Fitting a nanobody to a nematode dephospho-CoA kinase domain

The surface this nanobody covers is mostly helical, mixing hydrophobic patches with charged side chains and exposed backbone. It belongs to a dephospho-CoA kinase domain-containing protein from Chromadorea. Every structure and binding effect described here is computed, not measured.

Target sequence: MFLVGLTGGIACGKSTVSKIFRDNGVFVVDADQIARQVVEPGKPAYNQLRTEFGAEYFNDEIDGSLNREKMGNLVFHNVEARKKLNKITHTAIRKEMLWLIIQQFFHGKRFIVLDIPLLFEGGLNRFVQKIVVVSCDSDTQLERLCQRDGLSKEQAEARISSQLPNEYKVKRATYIIDNQGSVEETREQVHQIVSMLNSSWIPYVLRTGLLMCLVVAGYCLWGFFR

Starting nanobody: QVQLVESGGGVVQPGRSLRLSCAASGFLEYLLYMGWYRQAPGKQRELVARIYVQTGYINYADSVKGRFTISRDNSKNTMYLQMNSLKPEDTAVYYCAALDIPYPLFGFEYWGQGTQVTVSS

The predicted pose of the binder on its target:
Amino acid sequence: MFLVGLTGGIACGKSTVSKIFRDNGVFVVDADQIARQVVEPGKPAYNQLRTEFGAEYFNDEIDGSLNREKMGNLVFHNVEARKKLNKITHTAIRKEMLWLIIQQFFHGKRFIVLDIPLLFEGGLNRFVQKIVVVSCDSDTQLERLCQRDGLSKEQAEARISSQLPNEYKVKRATYIIDNQGSVEETREQVHQIVSMLNSSWIPYVLRTGLLMCLVVAGYCLWGFFR
Amino acid sequence: QVQLVESGGGVVQPGRSLRLSCAASGFLEYLLYMGWYRQAPGKQRELVARIYVQTGYINYADSVKGRFTISRDNSKNTMYLQMNSLKPEDTAVYYCAALDIPYPLFGFEYWGQGTQVTVSS
Repeated sequence: MFLVGLTGGIACGKSTVSKIFRDNGVFVVDADQIARQVVEPGKPAYNQLRTEFGAEYFNDEIDGSLNREKMGNLVFHNVEARKKLNKITHTAIRKEMLWLIIQQFFHGKRFIVLDIPLLFEGGLNRFVQKIVVVSCDSDTQLERLCQRDGLSKEQAEARISSQLPNEYKVKRATYIIDNQGSVEETREQVHQIVSMLNSSWIPYVLRTGLLMCLVVAGYCLWGFFR
Repeated sequence: QVQLVESGGGVVQPGRSLRLSCAASGFLEYLLYMGWYRQAPGKQRELVARIYVQTGYINYADSVKGRFTISRDNSKNTMYLQMNSLKPEDTAVYYCAALDIPYPLFGFEYWGQGTQVTVSS
């Protein structure tokens, strides 16, 4: 099973591409959503955070959710609190990501998409086999960001400059989706990528090989105990 | 206590060199980038140089390309800016900045207090 990273520059339309992948029946893992979900009430990481930091960092009067403002303020200044938060949350995120990957492997998926906004900036590109980069030109990116977030031109330029350049990402992409044009043009590009990813027999061959190894091992064990 | 501390600023003649240092204290495990910014009197703060930690990619402002060199010592969590062929136009307060993303929903941007660089005859 291939792990396919999905990324793109801010305001280039990655969410549109992600939706089109889902409409094509592709399982898409949203990394930001998982980071929020692992600390929801009732989750193991939530309980660990509650034990380590106490009830004052939770909205018990409302819904019991993590008070992100209080926690953020604490860990911004406090090194030991940062270490505790990092250990608990990253352990939980890795476990959830791995579990989802294992589940999709056993569902027979040929590939899954990992939607990671800072794929390259965080060095996570080395953990995926294929990379899809959503691209648009710099003028379109700036215009869309100003409209979406109500930013001045200078504010939008600052946010764009905080990420790696689109050219850096495009050079390292396996597939590029040009989101400059219509949604239909983007949809066709996604369909072509899905077709190319589904044409590989490598995931099928690897699964068949693993099954045959398990059958041989079982036969040998059965012969041993006869 | 996470802190960025700049050093190496001063007054120099045009054409001379300075080396700025930025020491990061505290726990910055998920550092995305470190960089140098500058602000001249009456102007907006502008990027001078930035290094992305995971990729090693370096971005320079056009006004300093070929004259300034950014580098980083991972073992000491210290960043340097070598400033050669200094011009009066380089006179500004130079700030060290870092972006750390320890938890994907918490992006922490840290700034130093600044160090003055003055280039005058």

Numbering runs sequentially along each chain, without an antibody scheme. All replacements are in the binder's loops, CDR1 to CDR3, and each variant is built on and compared with the reference, the best design so far.

1. Q: In CDR2, Y52 hydrogen-bonds to the backbone of target S162 and Q163, and T55 touches target Y168. Do Y to F at position 52 and T to Y at position 55 make a better binder? A: No, it is predicted worse, with no reliable pose. Losing the hydroxyl at 52 or crowding at 55 could be responsible.

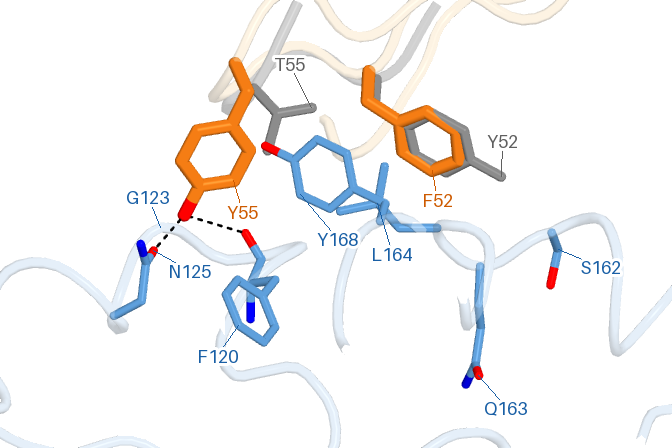
Replacements at 52 and 55 near target S162, Q163 and Y168, with old side chains gray, new ones orange and target residues blue. In every panel, a dashed line is a polar contact in that particular model; the description keeps to bonds found in a majority of the models.

2. Q: F27 in CDR1 rests against target K83, and the backbone of P102 in CDR3 hydrogen-bonds to target H90. Do F to Q at position 27 and P to H at position 102 enhance binding? A: No, predicted binding falls sharply. The binder cannot be placed confidently, perhaps because it gives up both aromatic packing and proline's stiffness.

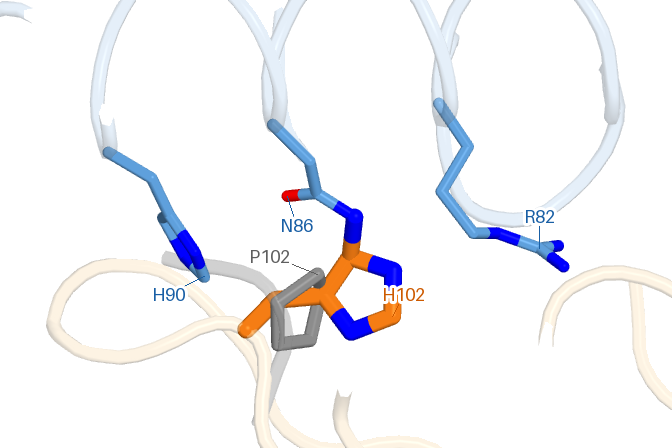
P to H at position 102, near target R82, N86 and H90.

3. Q: Is P to Y at position 102 alone, at that same link to target H90, tighter or looser than the reference? A: Looser in the prediction, with no dependable pose. Tyrosine also has a backbone carbonyl to offer, so proline probably contributes by shaping the loop.

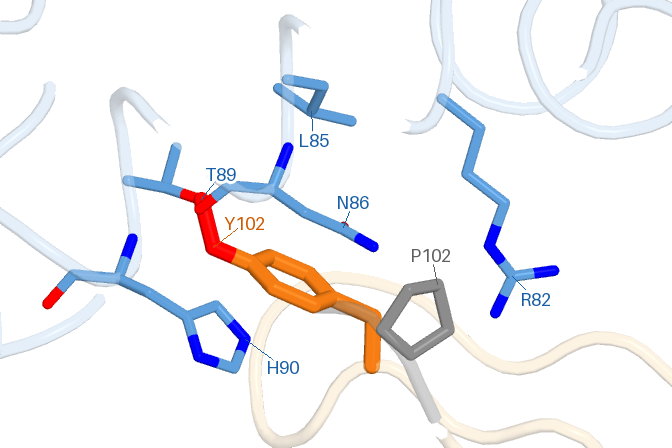
P to Y at position 102, beside target N86, T89 and H90.

4. Q: In CDR1, F27 touches target K83, while Y30 lies against target N86 and H90. Any binding penalty from F to E at position 27 with Y to F at position 30? A: Yes, a predicted penalty. The new contacts are uncertain, and either the lost ring at 27 or the lost hydroxyl at 30 might matter.

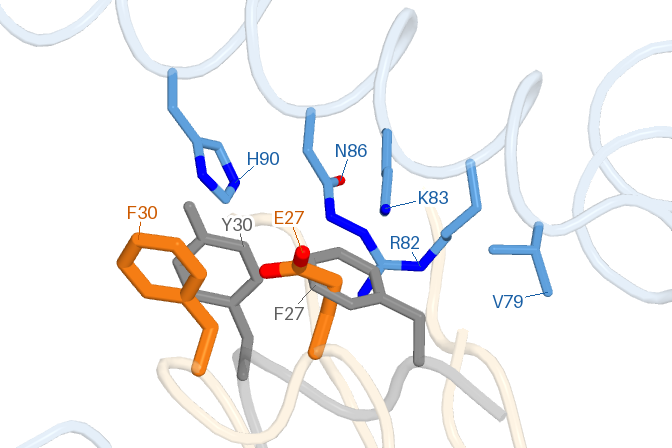
Replacements at 27 and 30, with target K83, N86 and H90.

5. Q: Q54 in CDR2 covers target G122 and G123. Y103 in CDR3 touches target A35, T89 and I93, hydrogen-bonding to the A35 backbone. What do Q to H at position 54 and Y to A at position 103 do to affinity? A: Predicted affinity is about unchanged, so the reference stays. H54 keeps the glycine contacts, A103 meets target L85, and binder F106 gains target L66. The tyrosine seems dispensable, though these contacts may offset its loss.

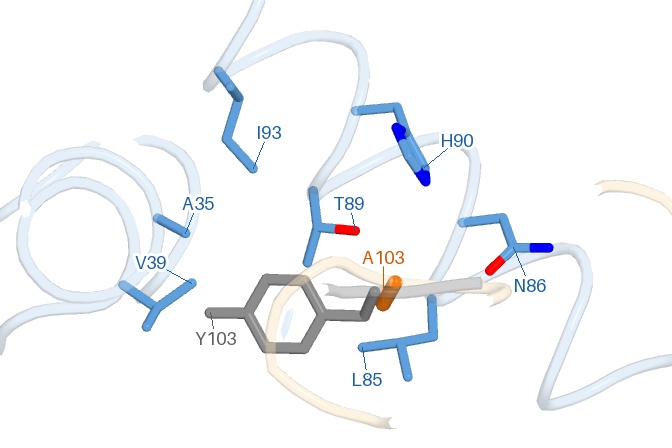
Y to A at position 103, among target A35, L85, T89 and I93.

6. Q: In CDR1, L28 has no consistent partner and L32 touches target E121. Do L to K at position 28 and L to G at position 32 give a better binder? A: No, it is predicted far worse, without a trustworthy pose. Glycine may remove packing and loosen the loop, although the lysine could also contribute.

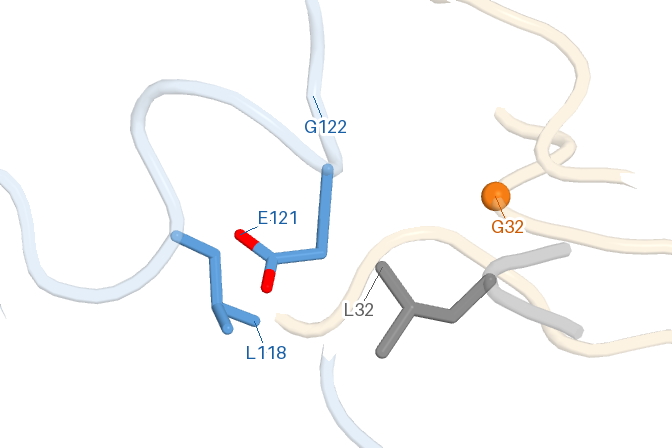
L to G at position 32, near target L118, E121 and G122.

7. Q: T55 in CDR2 contacts target Y168, while E109 in CDR3 only grazes target F76. Do T to M at position 55 and E to K at position 109 enhance binding? A: No, they greatly reduce predicted binding. No convincing complex emerges to show whether the longer side chain or the charge reversal is at fault.

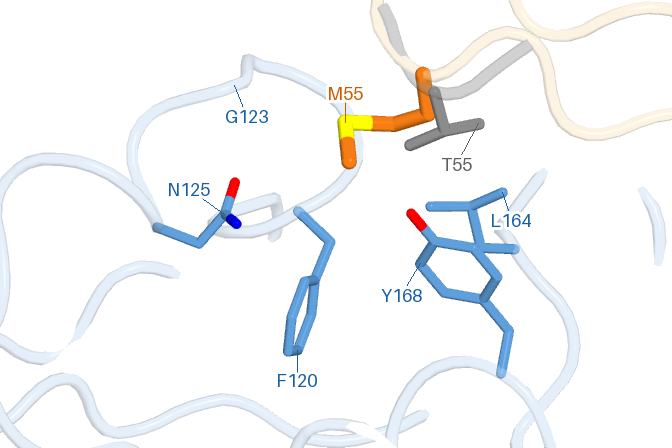
T to M at position 55, near target L164 and Y168.

8. Q: Binder Y30 lies against target N86 and H90, and binder Y103 hydrogen-bonds to the target A35 backbone. Before they go on an order sheet, do Y to N at position 30 and Y to F at position 103 hurt? A: Yes, predicted binding suffers, and the pose is uncertain. Since variant 5 tolerates alanine at 103, suspicion leans toward losing the ring at 30.

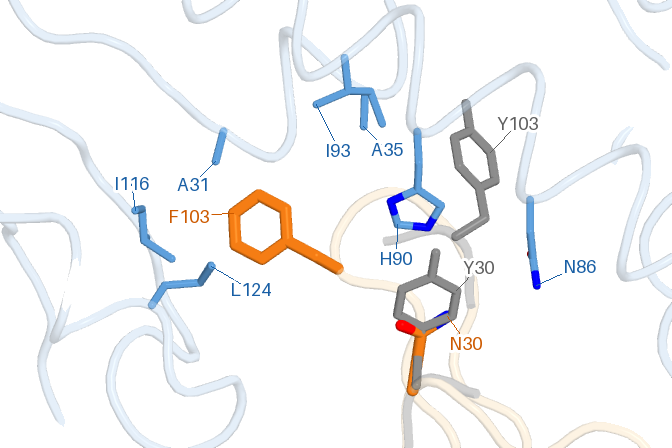
Replacements at 30 and 103, laid onto the reference pose near target A35, N86 and H90.

9. Q: Binder Y52 touches target Q163 and L164 and hydrogen-bonds to the backbone of target S162 and Q163. Any penalty from Y to W at position 52? A: None; it is a predicted bonus, and this becomes the reference. W52 gives up those hydrogen bonds but spreads across target E121, S162, Q163 and L164. The larger ring's packing apparently outweighs the loss.

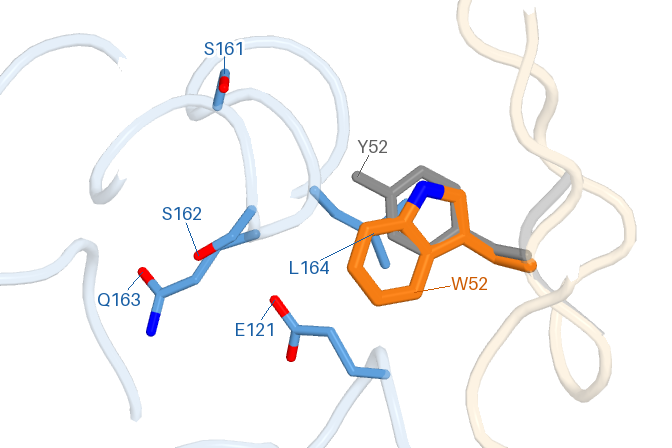
Y to W at position 52, with target E121, S162, Q163 and L164.

10. Q: Y57 in CDR2 sits against target L164, P165 and Y168, and binder P102 bonds to target H90. What do Y to L at position 57 and P to Y at position 102 do to affinity? A: They lower predicted affinity steeply, leaving no reliable pose. The proline replacement already hurts alone, and losing the flat ring at 57 may add to the damage.

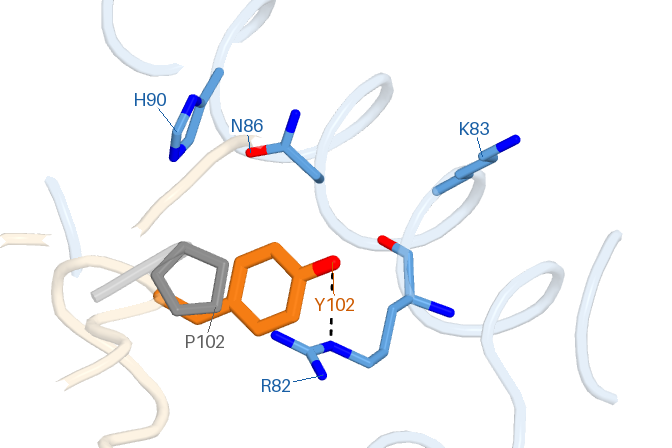
P to Y at position 102, alongside target R82, N86 and H90.

11. Q: Binder L32 touches target E121, and L105 in CDR3 now leans on target R68. Is L to I at position 32 with L to D at position 105 tighter or looser? A: Predicted tighter, and both carry forward. I32 keeps the E121 contact, while D105 forms a salt bridge with target R36. Charge pairing is the likelier explanation, though neither replacement is tested alone.

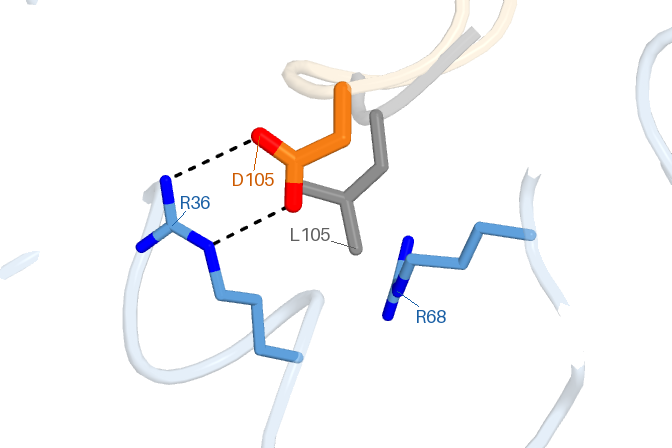
L to D at position 105, with target R36 and R68.

12. Q: In this reference, binder Q54 touches target E121, G122 and G123, and binder Y103 touches target T89 and I93. Do Q to N at position 54 and Y to H at position 103 make a better binder? A: Yes, predicted better, and both join the reference. N54 hydrogen-bonds to the backbone of target E121, and H103 to that of target A35 while touching target R36. Binder D105 and F106 add packing against target R68 and L66, respectively. Smaller polar side chains may fit the backbone better, but their separate shares are unknown.

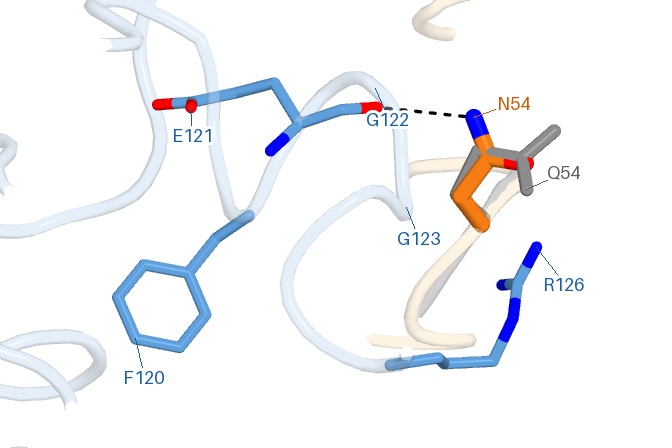
Q to N at position 54, beside target E121, G122 and G123.

13. Q: In CDR3, F106 nestles among target L66, R68, M71, G72 and L85, and F108 covers target G72, V75, F76 and R82. Do F to I at position 106 and F to Y at position 108 enhance binding? A: No, they reduce predicted binding. I106 merely brushes R68, Y108 adds a hydrogen bond to the G72 backbone, and binder H103 shifts from target A35 to T89. The new bond probably cannot repay the lost hydrophobic packing.

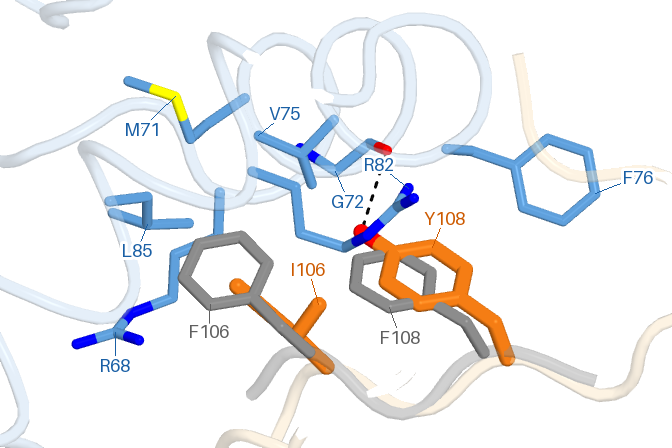
Replacements at 106 and 108, against target R68, M71, G72 and F76.

14. Q: Binder P102 bonds to target H90, and binder D105 now forms salt bridges with target R36 and R68. Would P to Q at position 102 and D to Y at position 105 hurt binding? A: Yes, predicted binding suffers badly. There is no credible pose, plausibly because loop stiffness and charge pairing disappear together.

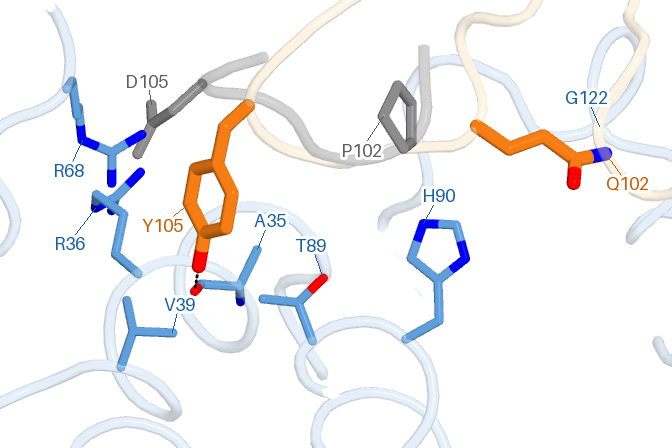
Replacements at 102 and 105, with target R36, R68 and H90.

15. Q: P104 in CDR3 rests on target D32 and A35. Any penalty from P to K at position 104? A: Yes, a predicted penalty. K104 still touches D32 but brings positive charge close to target R36, and binder H103 and D105 stop packing against that arginine. Repulsion and a more flexible loop are both plausible causes.

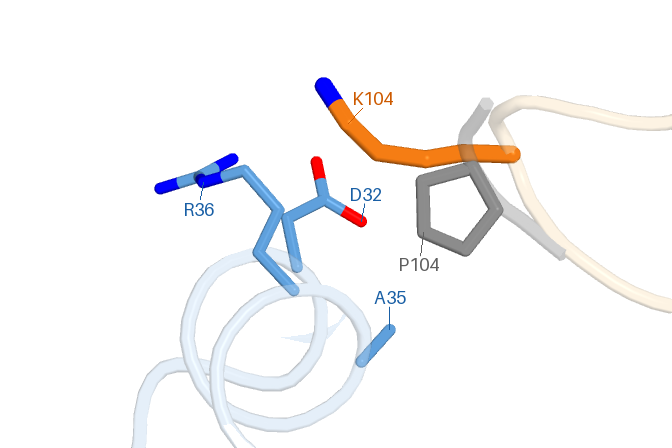
P to K at position 104, near target D32, A35 and R36.

16. Q: Binder F27 touches target K83 and bonds through its backbone to target R82, while binder D105 pairs with target R36 and R68. What do F to Y at position 27 and D to W at position 105 do to affinity? A: They lower predicted affinity greatly. Y27 keeps its contacts and adds target V79. W105 lies against target V39, L66 and R68, but the salt bridges vanish, and binder H103 loses target A35 and R36. Bulk seems a poor substitute for charge here.

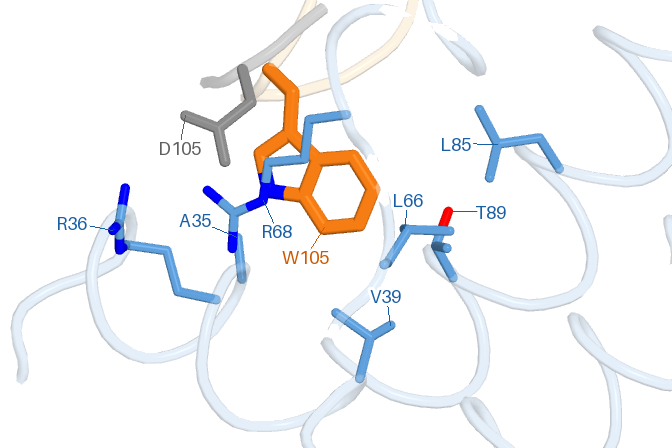
D to W at position 105, among target R36, V39, L66 and R68.

The best design overall is variant 12, carrying I32, W52, N54, H103 and D105. It is predicted to bind far better than the starting nanobody, with moderate confidence in the modelled interface.

Final nanobody: QVQLVESGGGVVQPGRSLRLSCAASGFLEYLIYMGWYRQAPGKQRELVARIWVNTGYINYADSVKGRFTISRDNSKNTMYLQMNSLKPEDTAVYYCAALDIPHPDFGFEYWGQGTQVTVSS

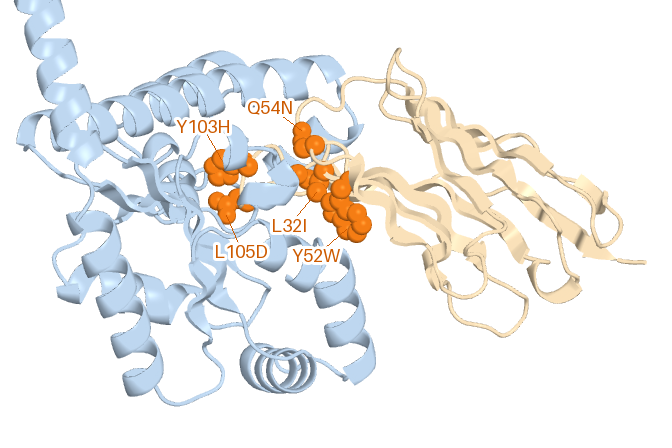
The final complex, with the target pale blue, the binder pale orange and side chains that differ from the start as orange spheres.

On this target, the predictions favor broad aromatic packing: binder W52 across target E121 and S162 to L164, binder Y57 against target P165 and Y168, and binder F106 and F108 on the hydrophobic patch around target M71 to F76. In CDR1, they favor keeping F27 and Y30, with a branched hydrophobic residue at 32. Among the gains, only W52 is isolated, so the other preferences are less certain.

They also favor an acid at binder position 105, facing target R36 and R68, and compact hydrogen-bonding side chains at 54 and 103 that reach the target backbone. The things to avoid are replacing the binder's prolines at 102 and 104, putting positive charge beside target R36, trading the acid at 105 for an aromatic ring, and shrinking the side chain at 106.